Researcher: A tyrosine sits between a phenylalanine and a cysteine in a loop of our target, a 2Fe-2S ferredoxin-type domain-containing protein from Thermoactinomycetaceae.

The target sequence is MPKVIVEEGGDTHQFEVEEGANLLLEATLRSVPVPFYCTTGRCGTCRVKVEDGEDHLNAIGELERYRLGDEETVSGMRLACQVYIYGDVKVRVPASS

The starting 64-residue minibinder is SEELEEFVALLKEVADKYGGLSETFIKHNAKTAIEMGATKEEARETFEEFMKQYAEVVKKKNNS

How does it meet that tyrosine, Y37?

Modeller: Binder helix 2 lies along the target loop bearing P33, F36 and Y37. Helix 3 also touches that loop, then runs past L25, T28 and L29 on a target helix. Every structure and outcome here is computed, not measured in a lab.

Researcher: Call the best design so far the incumbent. Imagine a mutant differing from the start only by L21->K, E42->D and V58->I. How does its affinity compare?

Modeller: It is predicted to be far lower. Binder loop residue L21 originally grazes target T28 and F36, while E42 and V58 in helix 3 graze target Y37 and L29. The mutant cannot be placed reliably, and those faint contacts don't explain why.

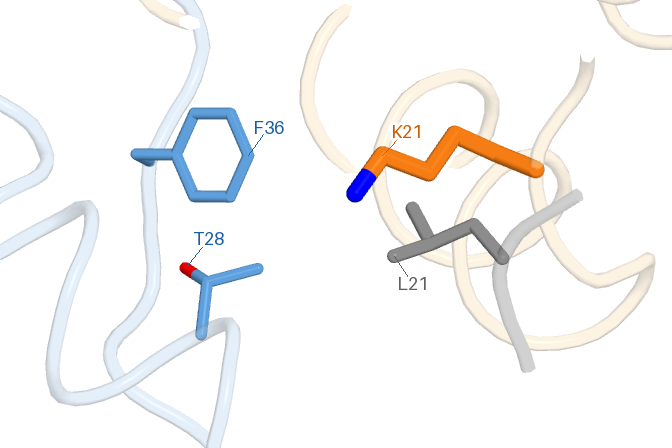
Binder change L21->K, with the old side chain gray, the new one orange, and target T28 and F36 blue. Only one of the repeated predictions is pictured each time, with dashes for its possible hydrogen bonds; the text goes by what most predictions agree on, which may be fewer bonds.

Researcher: What consequence do F25->P, F50->D and Y54->Q have?

Modeller: Predicted binding becomes far weaker, with no dependable pose. In the incumbent, these rings surround target T28, with F25 and F50 also covering target F36. Proline may disrupt helix 2, and the polar replacements probably suit this greasy patch poorly, but their effects can't be separated.

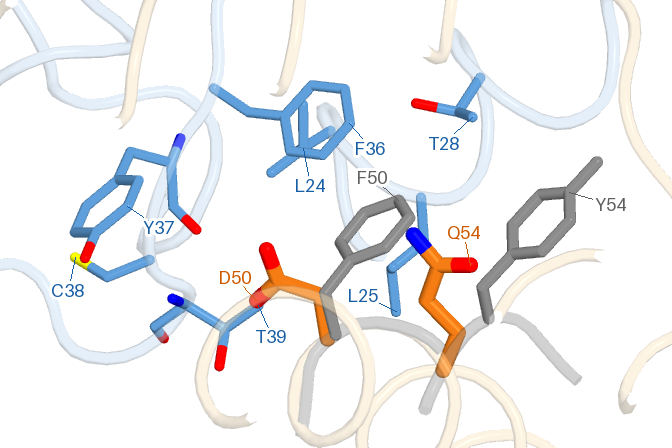
F50->D and Y54->Q, laid onto the earlier design's pose, with target L25, T28, F36 and T39.

Researcher: Is the mutant with F25->I, N29->Y and V57->F a stronger binder or a weaker one?

Modeller: A far stronger one in the predictions, and it becomes the incumbent. In helix 2, I25 keeps the old ring's partners, while Y29 retains target F36 and adds Y37, hydrogen bonding to its backbone. In helix 3, F57 reaches beyond target L25 to E26 and L29. The new rings plausibly cover surface that shorter side chains miss, though no change earns the credit alone.

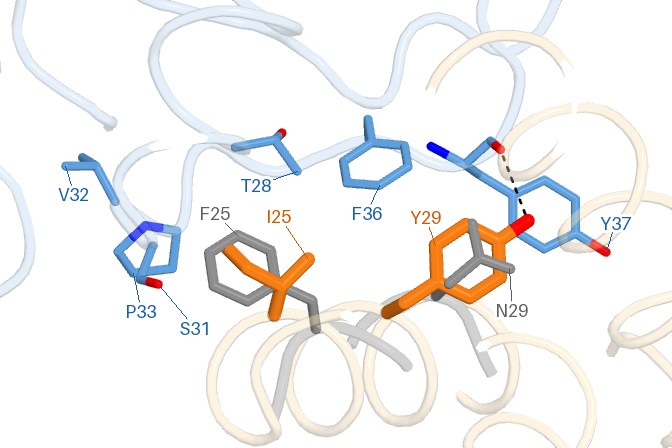
F25->I and N29->Y with target T28, P33, F36 and Y37.

Researcher: Are Y29->H, A38->K and A43->S likely to reinforce the interaction?

Modeller: No, they are expected to undermine it. Binder H29 still meets target F36 and Y37, but the backbone hydrogen bond moves to F36. The binder's loop residue K38 now rests against target Y37, while S43, like alanine, only brushes it. Binder T32 and M36 lose target T45, which may contribute.

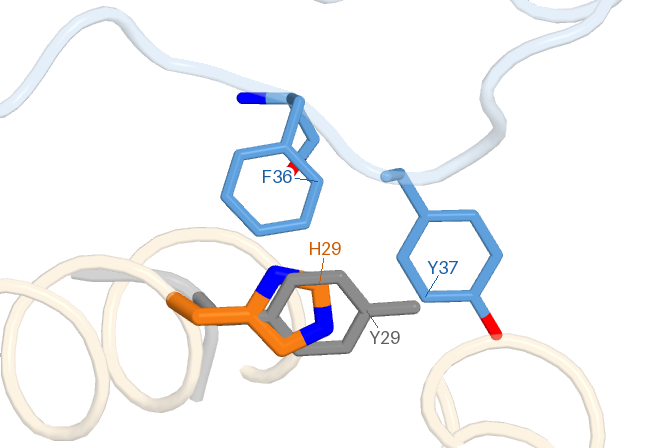
Y29->H with target F36 and Y37.

Researcher: Do T24->I and H28->N push affinity up or down?

Modeller: Up, as modelled, so both are carried forward. These helix 2 positions touch target P33 before and after, and N28 adds a hydrogen bond to the backbone of target V34. A small amide suits an exposed loop backbone, which may explain the gain, although I24 could share in it.

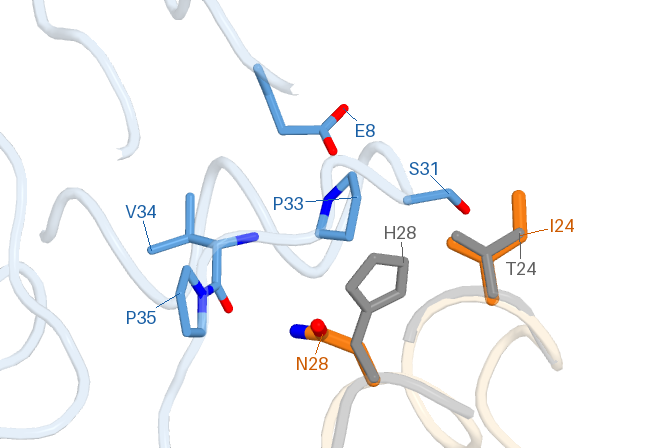
H28->N and T24->I with target S31, P33, V34 and P35.

Researcher: Rate Y54->F: helps, hurts, or neutral?

Modeller: About neutral for predicted binding, so the incumbent keeps Y54. Either ring lies against target T28 and L29, suggesting that the hydroxyl adds little at this helix 3 position.

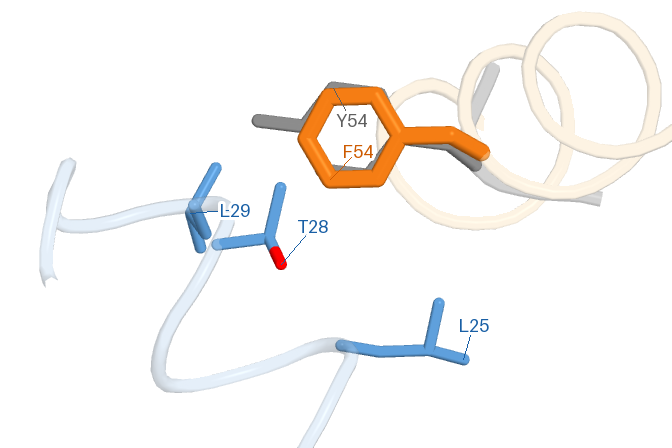
Y54->F with target L25, T28 and L29.

Researcher: Suppose the only change is I25->M. How does affinity compare?

Modeller: Computed affinity is higher, and this mutant takes over as incumbent. Isoleucine contacts target T28, S31 and F36; methionine trades F36 for V32 and P33. Binder I24 also picks up target S31. A longer, flexible, unbranched side chain probably fits better where the target helix gives way to the loop.

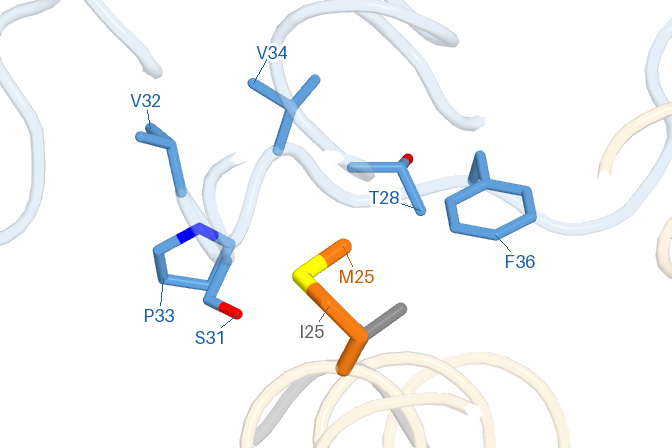
I25->M with target T28, S31, V32, P33 and F36.

Researcher: What do A43->M and F50->I do to binding?

Modeller: It becomes far weaker in the prediction. Binder position 43 still only skims target Y37. I50 keeps target F36 and T39 but loses T28, and further along helix 3, Y54 loses target L29 and F57 loses target E26. Removing the ring may loosen the helix's fit, though M43 cannot be ruled out.

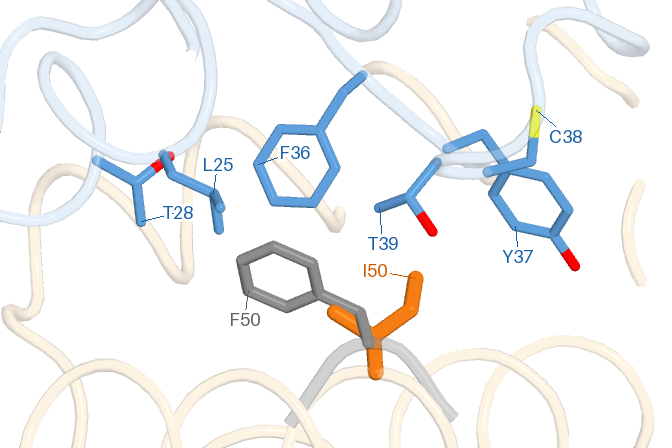
F50->I with target T28, F36 and T39.

Researcher: Which describes the V58->E mutant, a stronger binder or a weaker one?

Modeller: A weaker one, as computed. Both side chains sit at the interface's edge on helix 3, scarcely reaching target L29, so the contacts don't explain the loss.

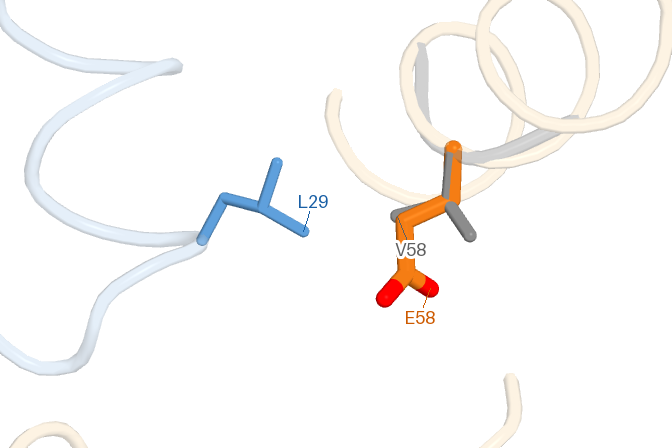
V58->E with target L29.

Researcher: Would Y29->V, T32->N and Y54->Q reinforce the interaction?

Modeller: No, they are predicted to undermine it greatly. Binder V29 still touches target F36 and Y37, but has no hydroxyl for the backbone bond. Q54 only brushes target T28 and L29, which tyrosine covers. Binder N32 swaps packing against target F36 for a hydrogen bond to its backbone, apparently too little to offset the missing rings.

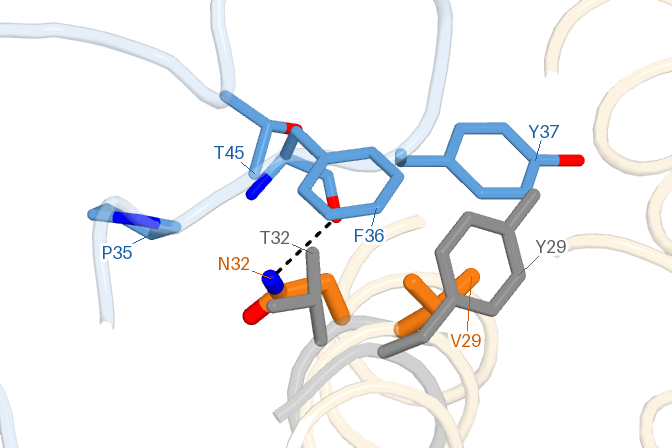
T32->N and Y29->V with target P35, F36, Y37 and T45.

Researcher: Which way do A43->G and Q53->V move affinity?

Modeller: Neither way, the predictions suggest, so the incumbent stays. Both helix 3 positions are peripheral: 43 still grazes target Y37, and 53 grazes target T39 while leaving L25. Binder Y29 loses its backbone bond as M25 gains target F36, so that bond may be dispensable or its loss compensated.

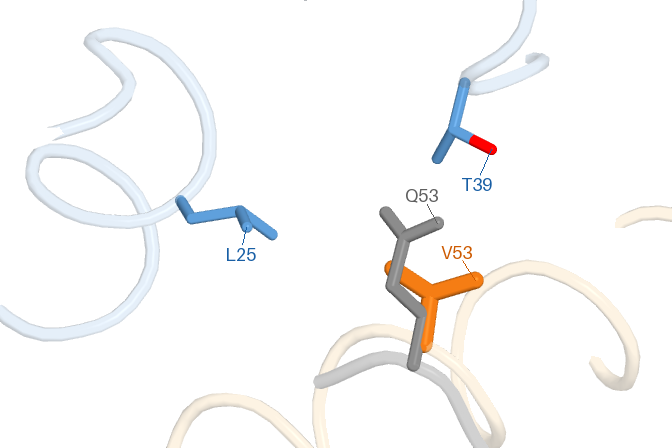
Q53->V with target L25 and T39.

Researcher: Do M25->Q and F50->Y together help, hurt, or make no difference?

Modeller: They hurt modelled binding badly. Binder Q25 gives up methionine's packing against target V32 and P33, and hydrogen bonds to the backbone of A27 and V32. Y50 keeps the ring's partners, adds target L24 and L25, and bonds to T28. Burying polar groups costs them their water, and these new bonds may not repay that cost.

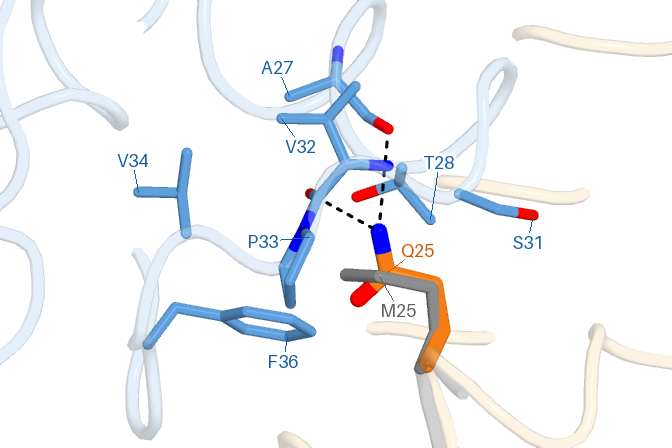
M25->Q with target A27, T28, V32 and P33.

Researcher: Picture the incumbent with M25->Q, Y29->M and F57->L. How does its affinity compare?

Modeller: It is expected to be much lower. Binder Q25 replaces methionine's packing with a bond to the backbone of target T28. M29 stays against target F36 and Y37 without the hydrogen bond, and L57 keeps phenylalanine's partners. Binder S22 and I24 lose target S31, and N28 loses target P33, suggesting that helix 2 sits less snugly.

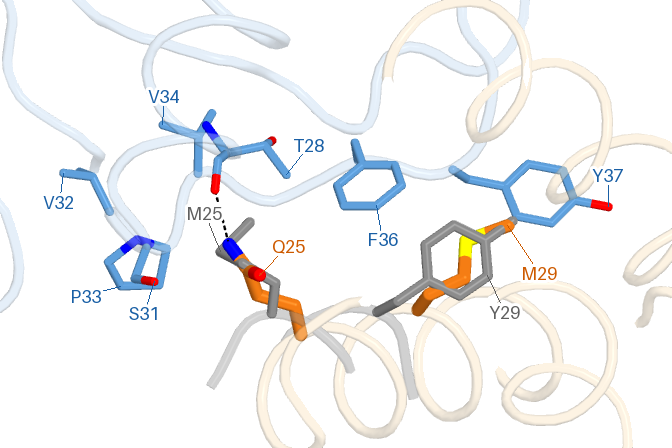
M25->Q and Y29->M with target T28, S31, P33, F36 and Y37.

Researcher: What follows from F57->Y and K61->R?

Modeller: Predicted binding becomes weaker. Binder Y57 gains a hydrogen bond to target E26 but leaves L29. R61 touches that leucine instead and, like lysine, forms a salt bridge with target E26 near the positively charged R30. A ring may cover the leucine better, but neither change is isolated.

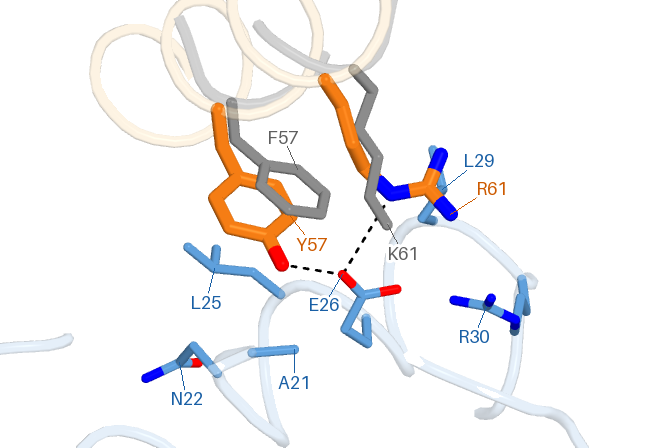
F57->Y and K61->R with target L25, E26, L29 and R30.

Researcher: Does N28->I make a stronger binder or a weaker one?

Modeller: A weaker one, by prediction. Isoleucine keeps target P33 and adds P35, but its side chain cannot hydrogen bond to the V34 backbone. Binder M25 also slips from target V32 and P33 toward F36. Asparagine's bond may therefore help align helix 2 with the loop.

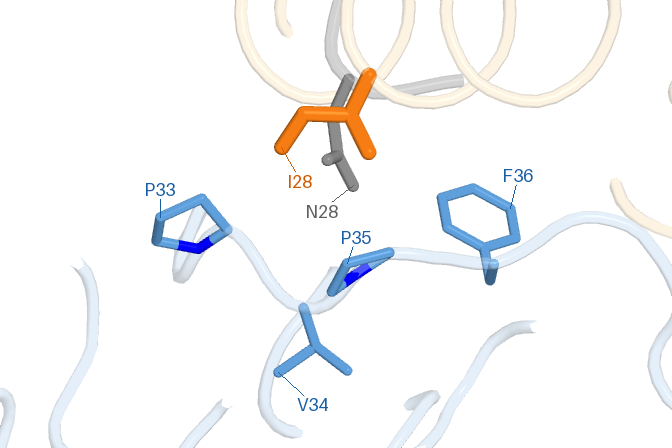
N28->I with target P33, V34 and P35.

Researcher: Is the interaction likely to be reinforced by N28->L, M36->S and E42->D?

Modeller: No, it is undermined in the model. Binder L28 likewise trades the target V34 bond for contact with P35. Binder S36 loses methionine's hold on target Y37 and T45. D42 goes from brushing target Y37 to hydrogen bonding with it, which seems insufficient to cover the losses on helix 2.

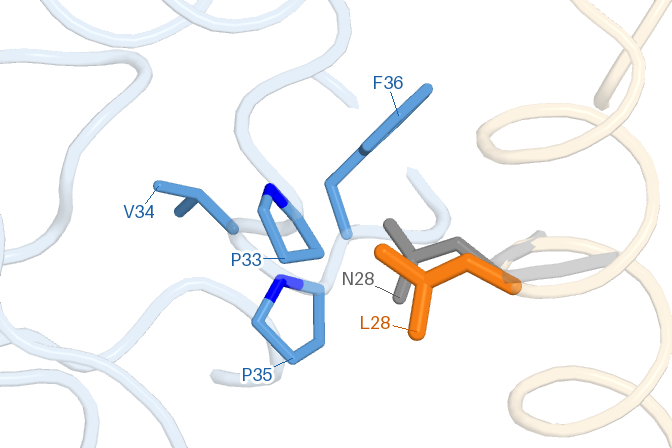
N28->L with target P33, V34 and P35.

Researcher: Do Q53->V and F57->D send affinity up or down?

Modeller: Down, as computed. Binder V53 moves closer against target L25. D57 keeps that leucine but loses target L29 and puts a negative charge beside E26. Since Q53->V also appears in a neutral mutant, lost ring coverage and repulsion at 57 are the likelier causes.

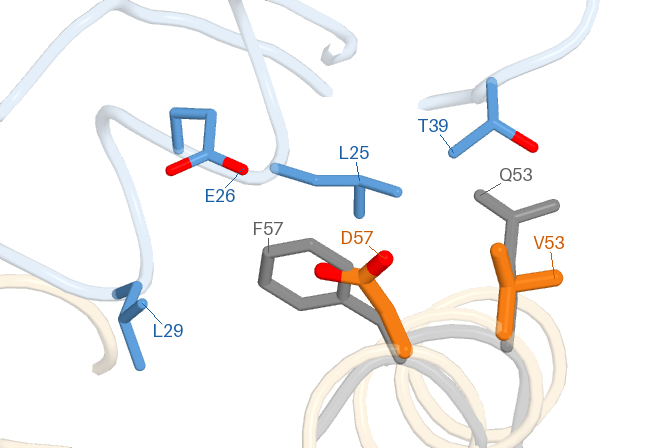
F57->D and Q53->V with target L25, E26, L29 and T39.

Researcher: Which design is best overall?

Modeller: The one carrying T24->I, F25->M, H28->N, N29->Y and V57->F relative to the start. It is predicted to bind far better, with a confidently modelled interface.

Its sequence is SEELEEFVALLKEVADKYGGLSEIMIKNYAKTAIEMGATKEEARETFEEFMKQYAEFVKKKNNS

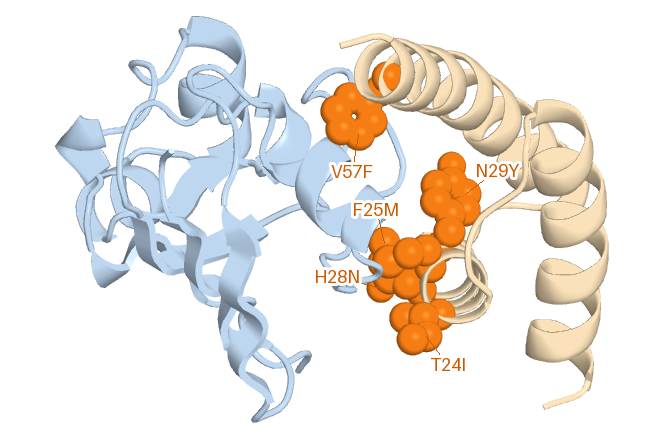
The final complex, with the target pale blue, the binder pale orange, and side chains that differ from the start as orange spheres.

Researcher: What does this target want from a binder?

Modeller: The predictions favor nonpolar coverage with well-placed backbone hydrogen bonds. On binder helix 2, that means flexible methionine at 25 against target T28 and S31 to P33, asparagine at 28 for the target V34 backbone, and tyrosine at 29 against target F36 and Y37. Binder I24 and M36 flank these, though they and Y29 only ever change alongside other positions.

On helix 3, the predictions favor aromatic rings: phenylalanine at 50 against target T28, F36 and T39, tyrosine or phenylalanine at 54 against target T28 and L29, and phenylalanine at 57 across target L25, E26 and L29. Binder K61 supplies a positive charge for target E26.

They disfavor aliphatic side chains at binder position 28 and glutamate at 58. Judging from combined changes, they also disfavor glutamine or proline at 25, losing the rings at 29, 50 or 54, adding hydroxyls at 50 or 57, and placing an acid beside target E26. An extra hydrogen bond seems a poor trade here when it costs nonpolar packing.